# A minibinder against a C40 family peptidase

A protein surface that mixes aromatic rings with acidic and hydroxyl groups poses an awkward chemical problem: a binder must cover the nonpolar parts without leaving polar groups buried and unpaired. The target here, a C40 family peptidase from Mycobacteriales, presents such a surface, built largely from loops. The binder is a helical protein of 87 residues. All structures and binding outcomes below are computed, not measured.

Target sequence, possibly one domain of the protein: MPQLMFPAPPQQSAPPAPKTTGEVAVEAAESKLGSSYSYGSAGPDSFDCSGLVQWSYEQAGVELPRTSYEQLDAGTPVGMDDLQPGDLVSFYGGEHSALYAGDGKVVHAATSGTGVVMSPISDMPVSGARRF

Starting binder: SKEEERRVNALAARLAAVRQAIQEAYAAGPLTLAQVDEFERKLKELDRKLSKYKDSDDYDVRMGVKMAKHLIGKYQRFLKEARKAAQ

Predicted structure:
């Protein structure tokens, strides 16, 4: 045998850190990519913007307010340079809520024409961010 | 209304197509003045048509218009810079 290819030995590592509540929430929102937008809906099959946020955090065991304005006023403020997965990003003066998914993108229930999608933060005017 | 919602969604789909065309053209190289002119024309037409619905009684229609107009503004600013580079 001119060359033997062995699998690398199993890497010894510490147990992976538990997921944060934000990571659990945004992963729940990502599981809903492609779901329909419907005003007043909070899941599990269709959502409006703040309903998706509320539903997603419910999967992480956290109760959030129903409306986007109340969501912008809840939790702890976060600077845009300090965003972590699952942080709420608010747009349009509080009219629209989304969850930070990393890499400058959010998951949100955008419009009836698109539903639940991933969008760059740069597509919408930021009003603030919150961590729960 | 459902009719207004369908019309705004159709305009948003056309905007998405223009966005994609700009991205593809720019990926192939700097935009020419002819390309900038054509993209600016398309965005201006979409902005005008969307303005018909900006004061709709329907929240979803108003938000759809607001989102689309923000994207139009983003690409209009990009095209302004692309025009300078092409001159």

In the starting model, binder helix 3 provides most of the interface. Its Y59 and D60 lie by the target's Y37, Y39 and E95, its M63, K66 and M67 gather around the target's Y92, and its H70, L71 and K74 meet the target's S122 to P125. From helix 1, N9 reaches the target's S112 and R19 the target's D123. Each variant is made from the best design so far and compared with it, and substitutions always refer to the binder.

## Helix 1 and the middle of helix 3

Incorporating N9L + R19W is predicted to reduce affinity greatly. The N9 amide donates or accepts a hydrogen bond at the target's S112 and rests against G113, while R19 forms a salt bridge with the target's D123. Neither hydrophobic replacement can reproduce that polar pairing, which may be why the model finds no reliable binding mode.

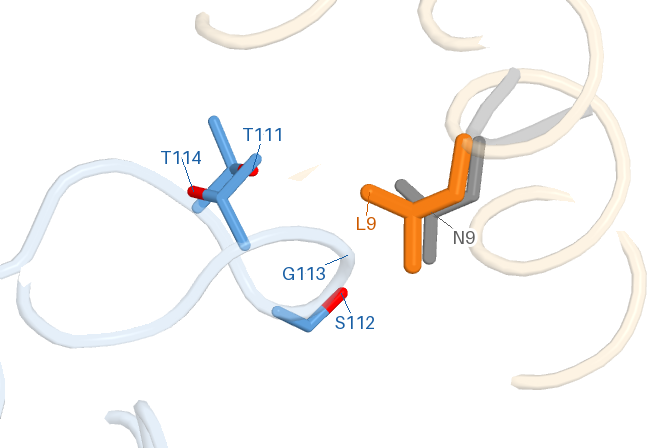
N9L laid onto the earlier design's pose near target S112 and G113, with the old side chain gray, the new one orange and target residues blue. In every panel, a dashed line is a polar contact in that particular model; the description keeps to bonds found in a majority of the models.

After N9S + M67L, the binder is expected to show a large loss in affinity, and its placement becomes uncertain. Serine remains polar but may be too short to reach the target's S112. M67 lies against the target's Y92, H96 and A110, a space that branched leucine may fill less well than flexible methionine.

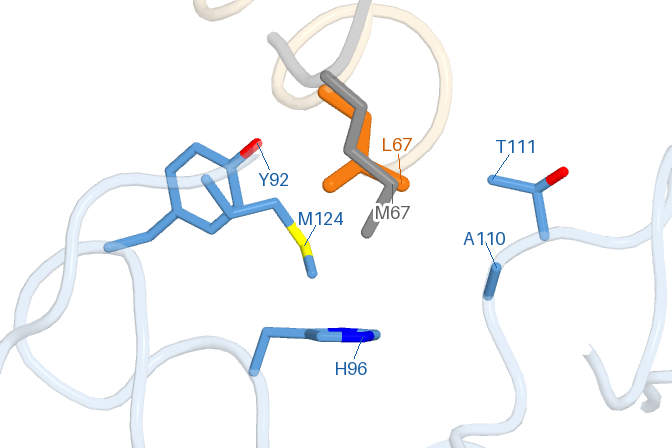
M67L beside target Y92, H96 and A110.

The model indicates that E5T + G64P + L71F severely weakens the interface, leaving no dependable complex. Beforehand, E5 and G64 only graze the target's S112 and T111, respectively, and L71 rests on its D123. Proline lacks the backbone NH that a helix needs, so distortion of helix 3 is a plausible cause, though the other substitutions may contribute.

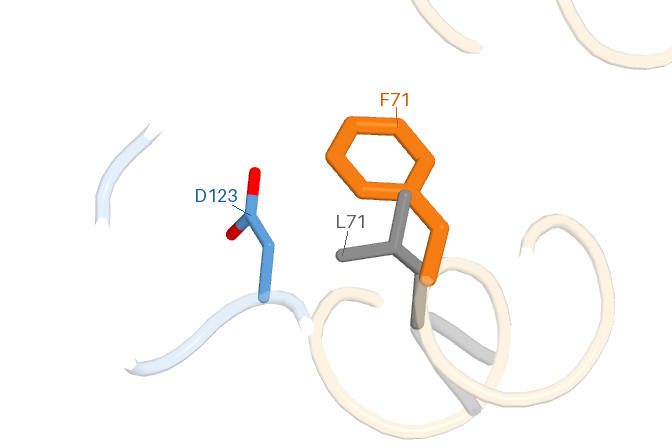
L71F beside target D123.

## The helix 3 face along target Y92

The model suggests that M63F + G64A leaves affinity higher than before. F63 keeps methionine's contacts with the target's Y92 and E95 and extends to H96. A64 still only brushes T111, but alanine favors a helix more than glycine does. Nearby, binder Y59 trades its hydrogen bond to the backbone of target E95 for one to the side chain and packs there, while D60 stops packing on Y37 and M67 leaves H96. Either substitution could explain the gain, and both are carried forward.

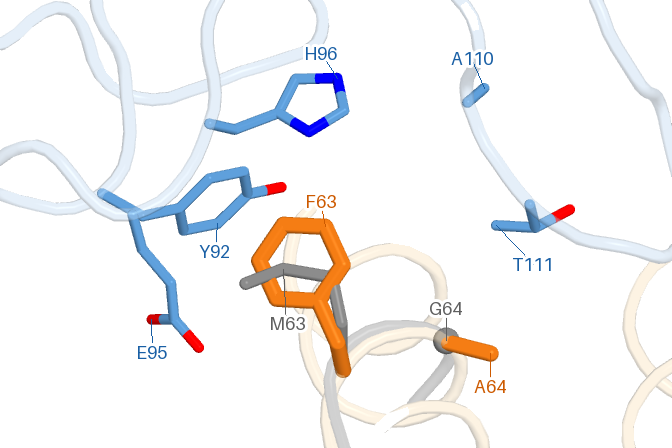
M63F + G64A among target Y92, E95, H96 and T111.

Y59H + H70F makes predicted binding stronger. H59 gives up tyrosine's hydrogen bond to the target's E95 and retains only a light touch on E95 and Y39. At position 70, histidine by now contacts only the target's M124 and P125, whereas phenylalanine also covers D123. A nonpolar ring probably suits the methionine and proline well enough to outweigh the lost bond, although the two effects are not separated. This becomes the best design so far.

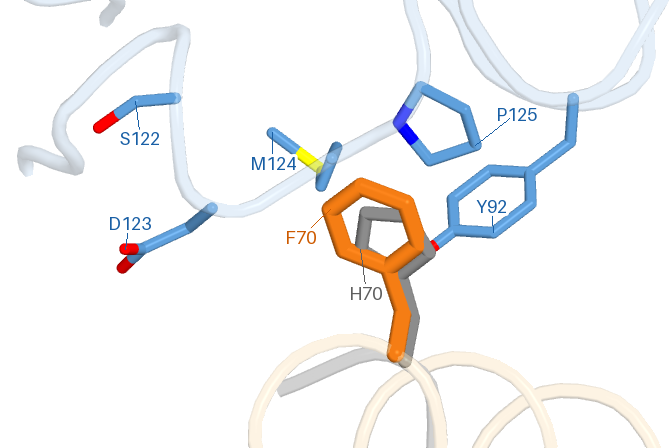
H70F against target D123, M124 and P125.

Incorporating K66W + M67K + K74L is expected to cut affinity sharply, and the model cannot place the binder with confidence. K66 normally lies along the target's Y92 and pairs with E95, while K74 bonds to its S122 and D123. The variant removes both salt bridges and puts a charge where M67 meets the target's Y92, A110 and M124, probably mismatching polar and nonpolar surfaces alike.

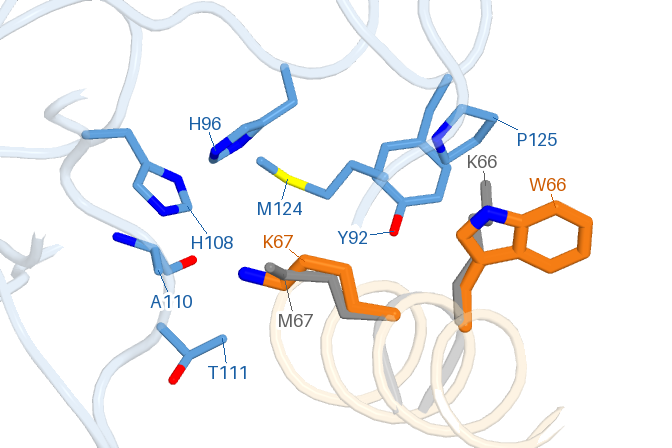
K66W + M67K laid onto the earlier pose near target Y92, A110 and M124.

After K66Q + M67L + F70I, modelled affinity falls far below that of the best design so far, with no settled binding mode. Glutamine cannot form lysine's salt bridge to the target's E95. Leucine and isoleucine keep the centre hydrophobic, but their branched shapes may fit poorly around the target's Y92, M124 and P125.

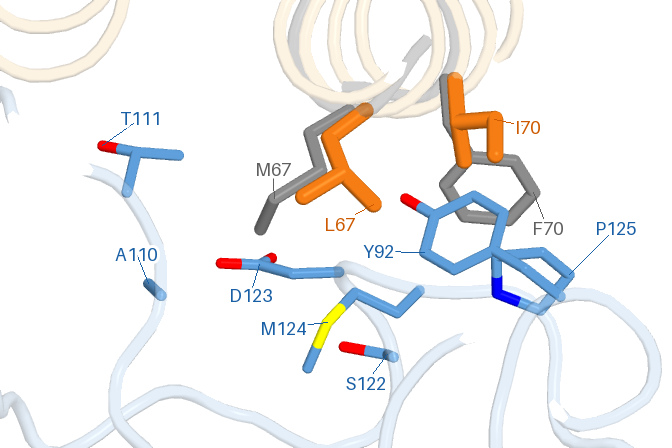
M67L + F70I laid onto the earlier pose near target Y92, M124 and P125.

## The polar rim and its neighbours

The model indicates that D60S + K66M weakens the interface. S60 loses aspartate's hydrogen bond to the target's Y37 and only skims Y39. M66 still lies on the target's Y92, as lysine's hydrocarbon stem does, but forms no salt bridge with E95. Because that packing survives, the two lost polar interactions are the likely cost.

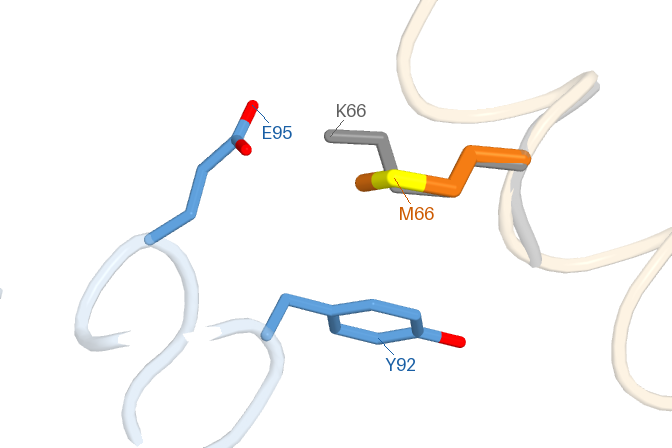
K66M beside target Y92 and E95.

The model suggests that L71Y + K74R leaves affinity much lower than before, and it yields no trustworthy complex. L71 and K74 both meet the target's D123, and K74 also hydrogen-bonds to S122. Arginine preserves the positive charge, so crowding by two larger side chains is a more plausible explanation than charge.

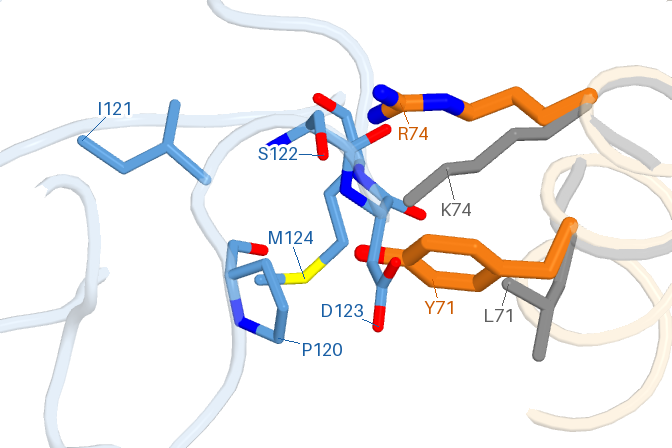
L71Y + K74R laid onto the earlier pose near target S122 and D123.

N9Y + F63T + K66H makes predicted binding far weaker and leaves the binder's position unresolved. Tyrosine replaces a compact amide at the target's S112 and G113. Threonine is too small to cover the target's Y92, E95 and H96 as F63 does, and mostly neutral histidine is a poor partner for E95. Any of these could contribute.

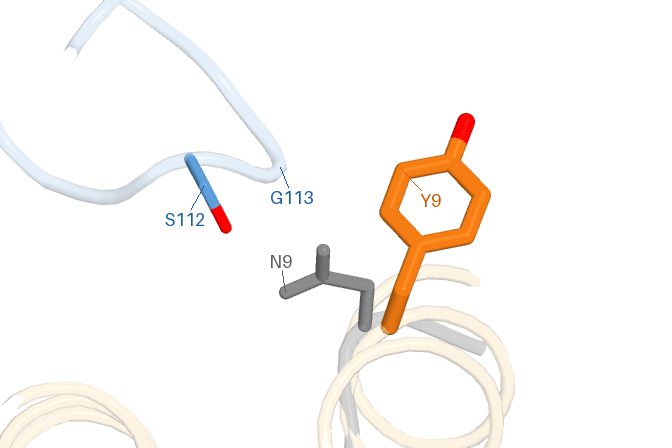
N9Y laid onto the earlier pose near target S112 and G113.

Incorporating R19M + I22T is predicted to reduce affinity. M19 makes no persistent contact, so arginine's salt bridge to the target's D123 disappears. Position 22, also on helix 1, stays clear of the target with either residue. The lost charge pair is the simplest explanation, though polar threonine could also disturb the binder's own packing.

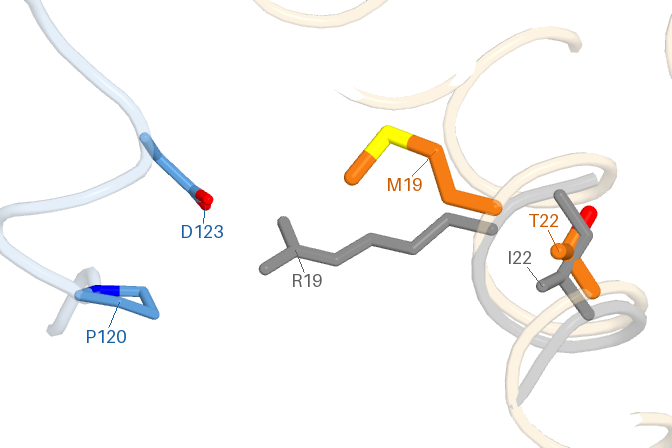
R19M + I22T with target P120 and D123.

After D60E + F63N, the binder is expected to lose much of its affinity, and no convincing complex emerges. Glutamate keeps the charge, but its extra methylene may misalign the hydrogen bond to the target's Y37. Asparagine puts a small polar group where phenylalanine covers the target's Y92, E95 and H96, probably leaving that patch poorly filled.

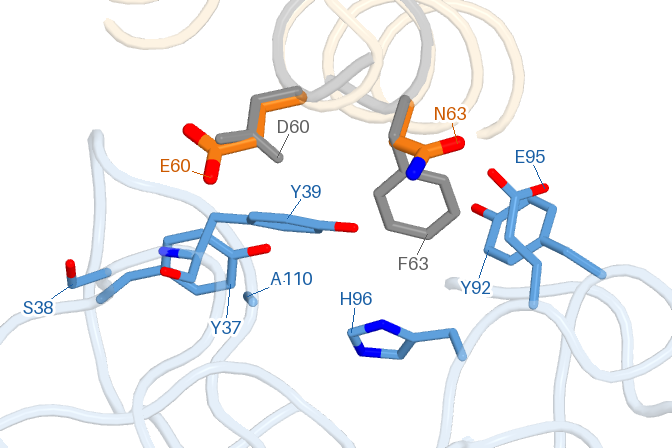
D60E + F63N laid onto the earlier pose near target Y37, Y92, E95 and H96.

## The nonpolar centre and positions beyond it

The model indicates that F63Y + F70M greatly weakens the interface, to the point that no binding mode is credible. Tyrosine adds a hydroxyl near the target's Y92, E95 and H96, where it may lack room or a partner. Methionine removes the flat ring lying over the target's D123 to P125. Both changes look conservative, which hints at a closely fitted surface.

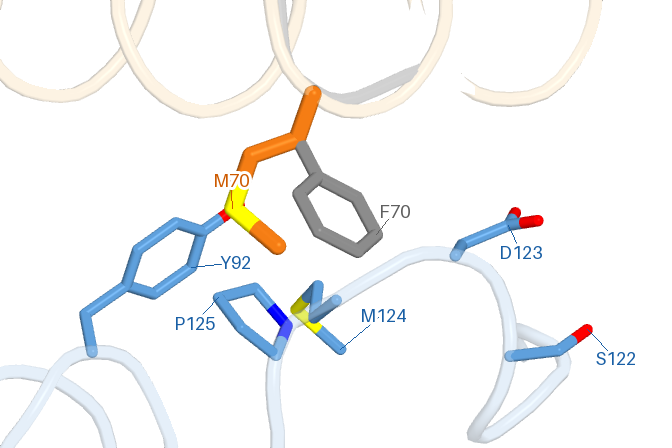
F70M laid onto the earlier pose near target D123, M124 and P125.

The model suggests that I22V + Q35R + F63M leaves affinity higher than before. Neither position 22 nor position 35, on helix 2, contacts the target steadily before or after. The restored M63 lies on the target's Y92 and E95 but gives up H96, which binder M67 regains, and D60 again packs on Y37. Methionine may let its neighbours settle better, but the contacts cannot reveal any contribution from the two remote substitutions. All three are kept, showing that the earlier gain need not have come from F63.

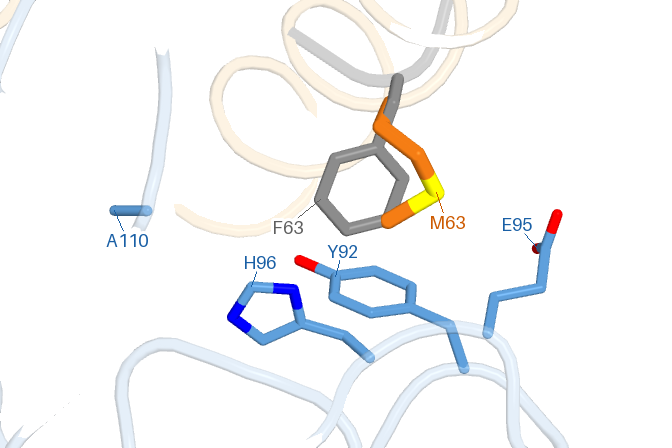
F63M beside target Y92, E95 and H96.

M67G + F70Y + L71F makes computed binding much weaker, with no well-defined complex. Glycine removes the side chain that covers the target's Y92, H96 and A110, and it tends to loosen helices. The other two substitutions add a hydroxyl and bulk over the target's D123 to P125, where they may not fit.

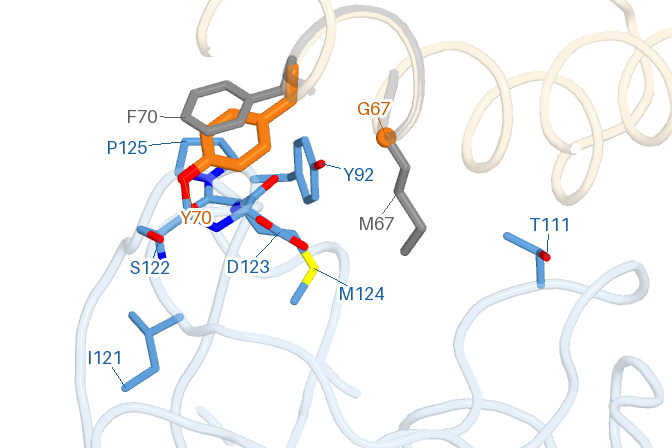
M67G + F70Y laid onto the earlier pose near target Y92, M124 and P125.

## The target's A110 to G113 loop and its surroundings

Incorporating E5Q + R19N + M67F is expected to reduce affinity. In the best design so far, E5 hydrogen-bonds to the target's S112, whereas Q5 scarcely reaches it. N19 loses the salt bridge to D123. F67 keeps the target's Y92, H96 and A110 and adds T111 and M124. The wider packing either fails to repay the polar losses or is itself strained.

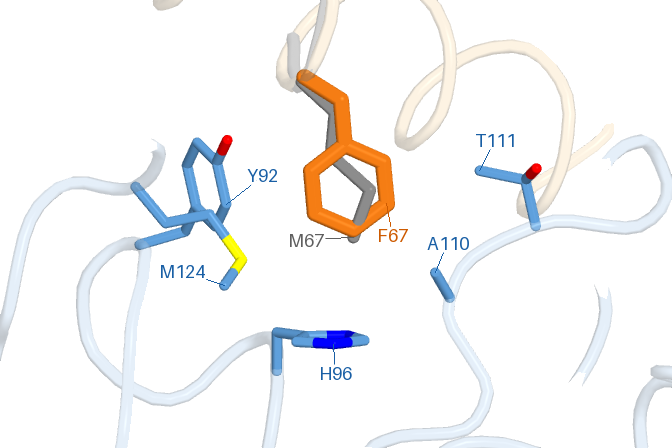
M67F among target Y92, H96, A110, T111 and M124.

After E5F + K66E, predicted affinity drops far below that of the best design so far, and the binder has no assured placement. Phenylalanine cannot accept a hydrogen bond from the target's S112. Glutamate at position 66 faces the target's E95, probably turning an attraction into a repulsion.

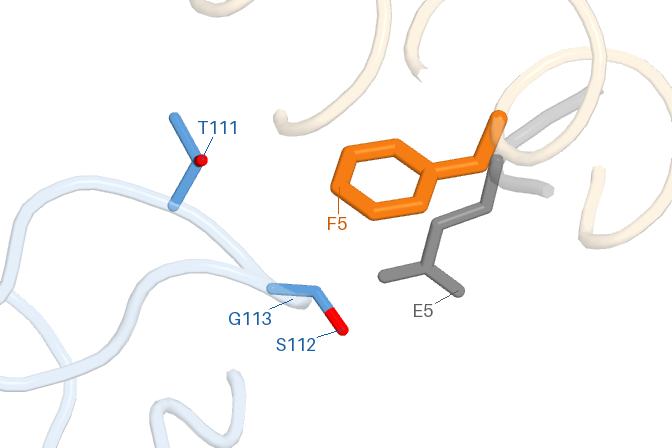
E5F beside target T111, S112 and G113.

The model indicates that E5Y + D60F + M67H weakens the interface drastically, giving no reliable structure for the complex. Bulky rings replace the two carboxylates that hydrogen-bond to the target's S112 and Y37. Histidine also brings a rigid, polar ring into methionine's space by the target's Y92, H96 and A110, so both rim and centre may suffer.

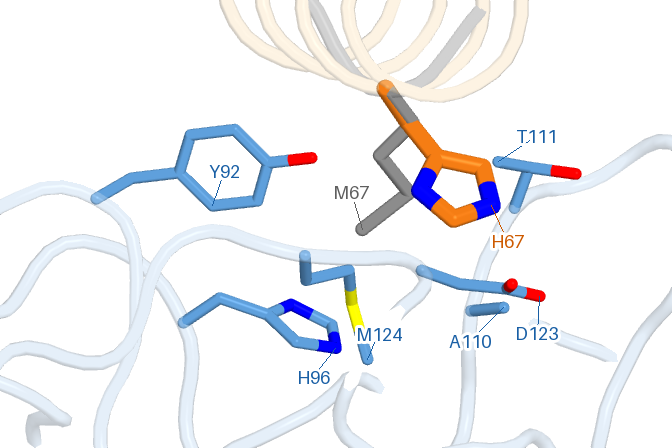
M67H laid onto the earlier pose near target Y92, H96 and A110.

## What the target asks of a binder

The best design overall carries I22V + Q35R + Y59H + G64A + H70F. Its interface is modelled with confidence, and it is predicted to bind far better than the starting design.

Final binder: SKEEERRVNALAARLAAVRQAVQEAYAAGPLTLARVDEFERKLKELDRKLSKYKDSDDHDVRMAVKMAKFLIGKYQRFLKEARKAAQ

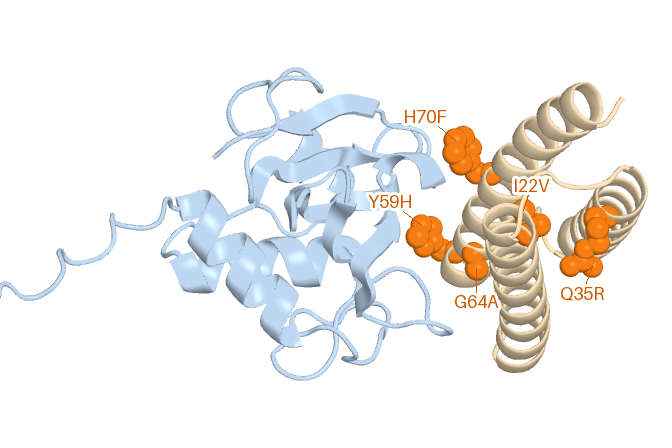
The final complex, with the target pale blue, the binder pale orange and side chains that differ from the start as orange spheres.

Every variant combines substitutions, so preferences at single positions remain inferences. The predictions favor a closely fitted nonpolar centre on helix 3. Methionine, or possibly phenylalanine, at binder position 63 and methionine at 67 cover the target's Y92 and its neighbours. Phenylalanine at 70 lies over the target's M124 and P125, with leucine at 71 beside D123 and helix-forming alanine at 64.

Around this centre, the predictions favor specific polar partners. Binder K66 pairs with target E95, and R19 and K74 with target D123. D60 hydrogen-bonds to the target's Y37, E5 and N9 to its S112, and K74 to its S122. The hydrogen bond from binder position 59 appears dispensable.

The predictions disfavor removing or reversing these charges, replacing the polar partners with bulky hydrophobic groups, and enlarging position 71. They also argue against proline within helix 3 and against small, branched or charged side chains at positions 63, 67 and 70.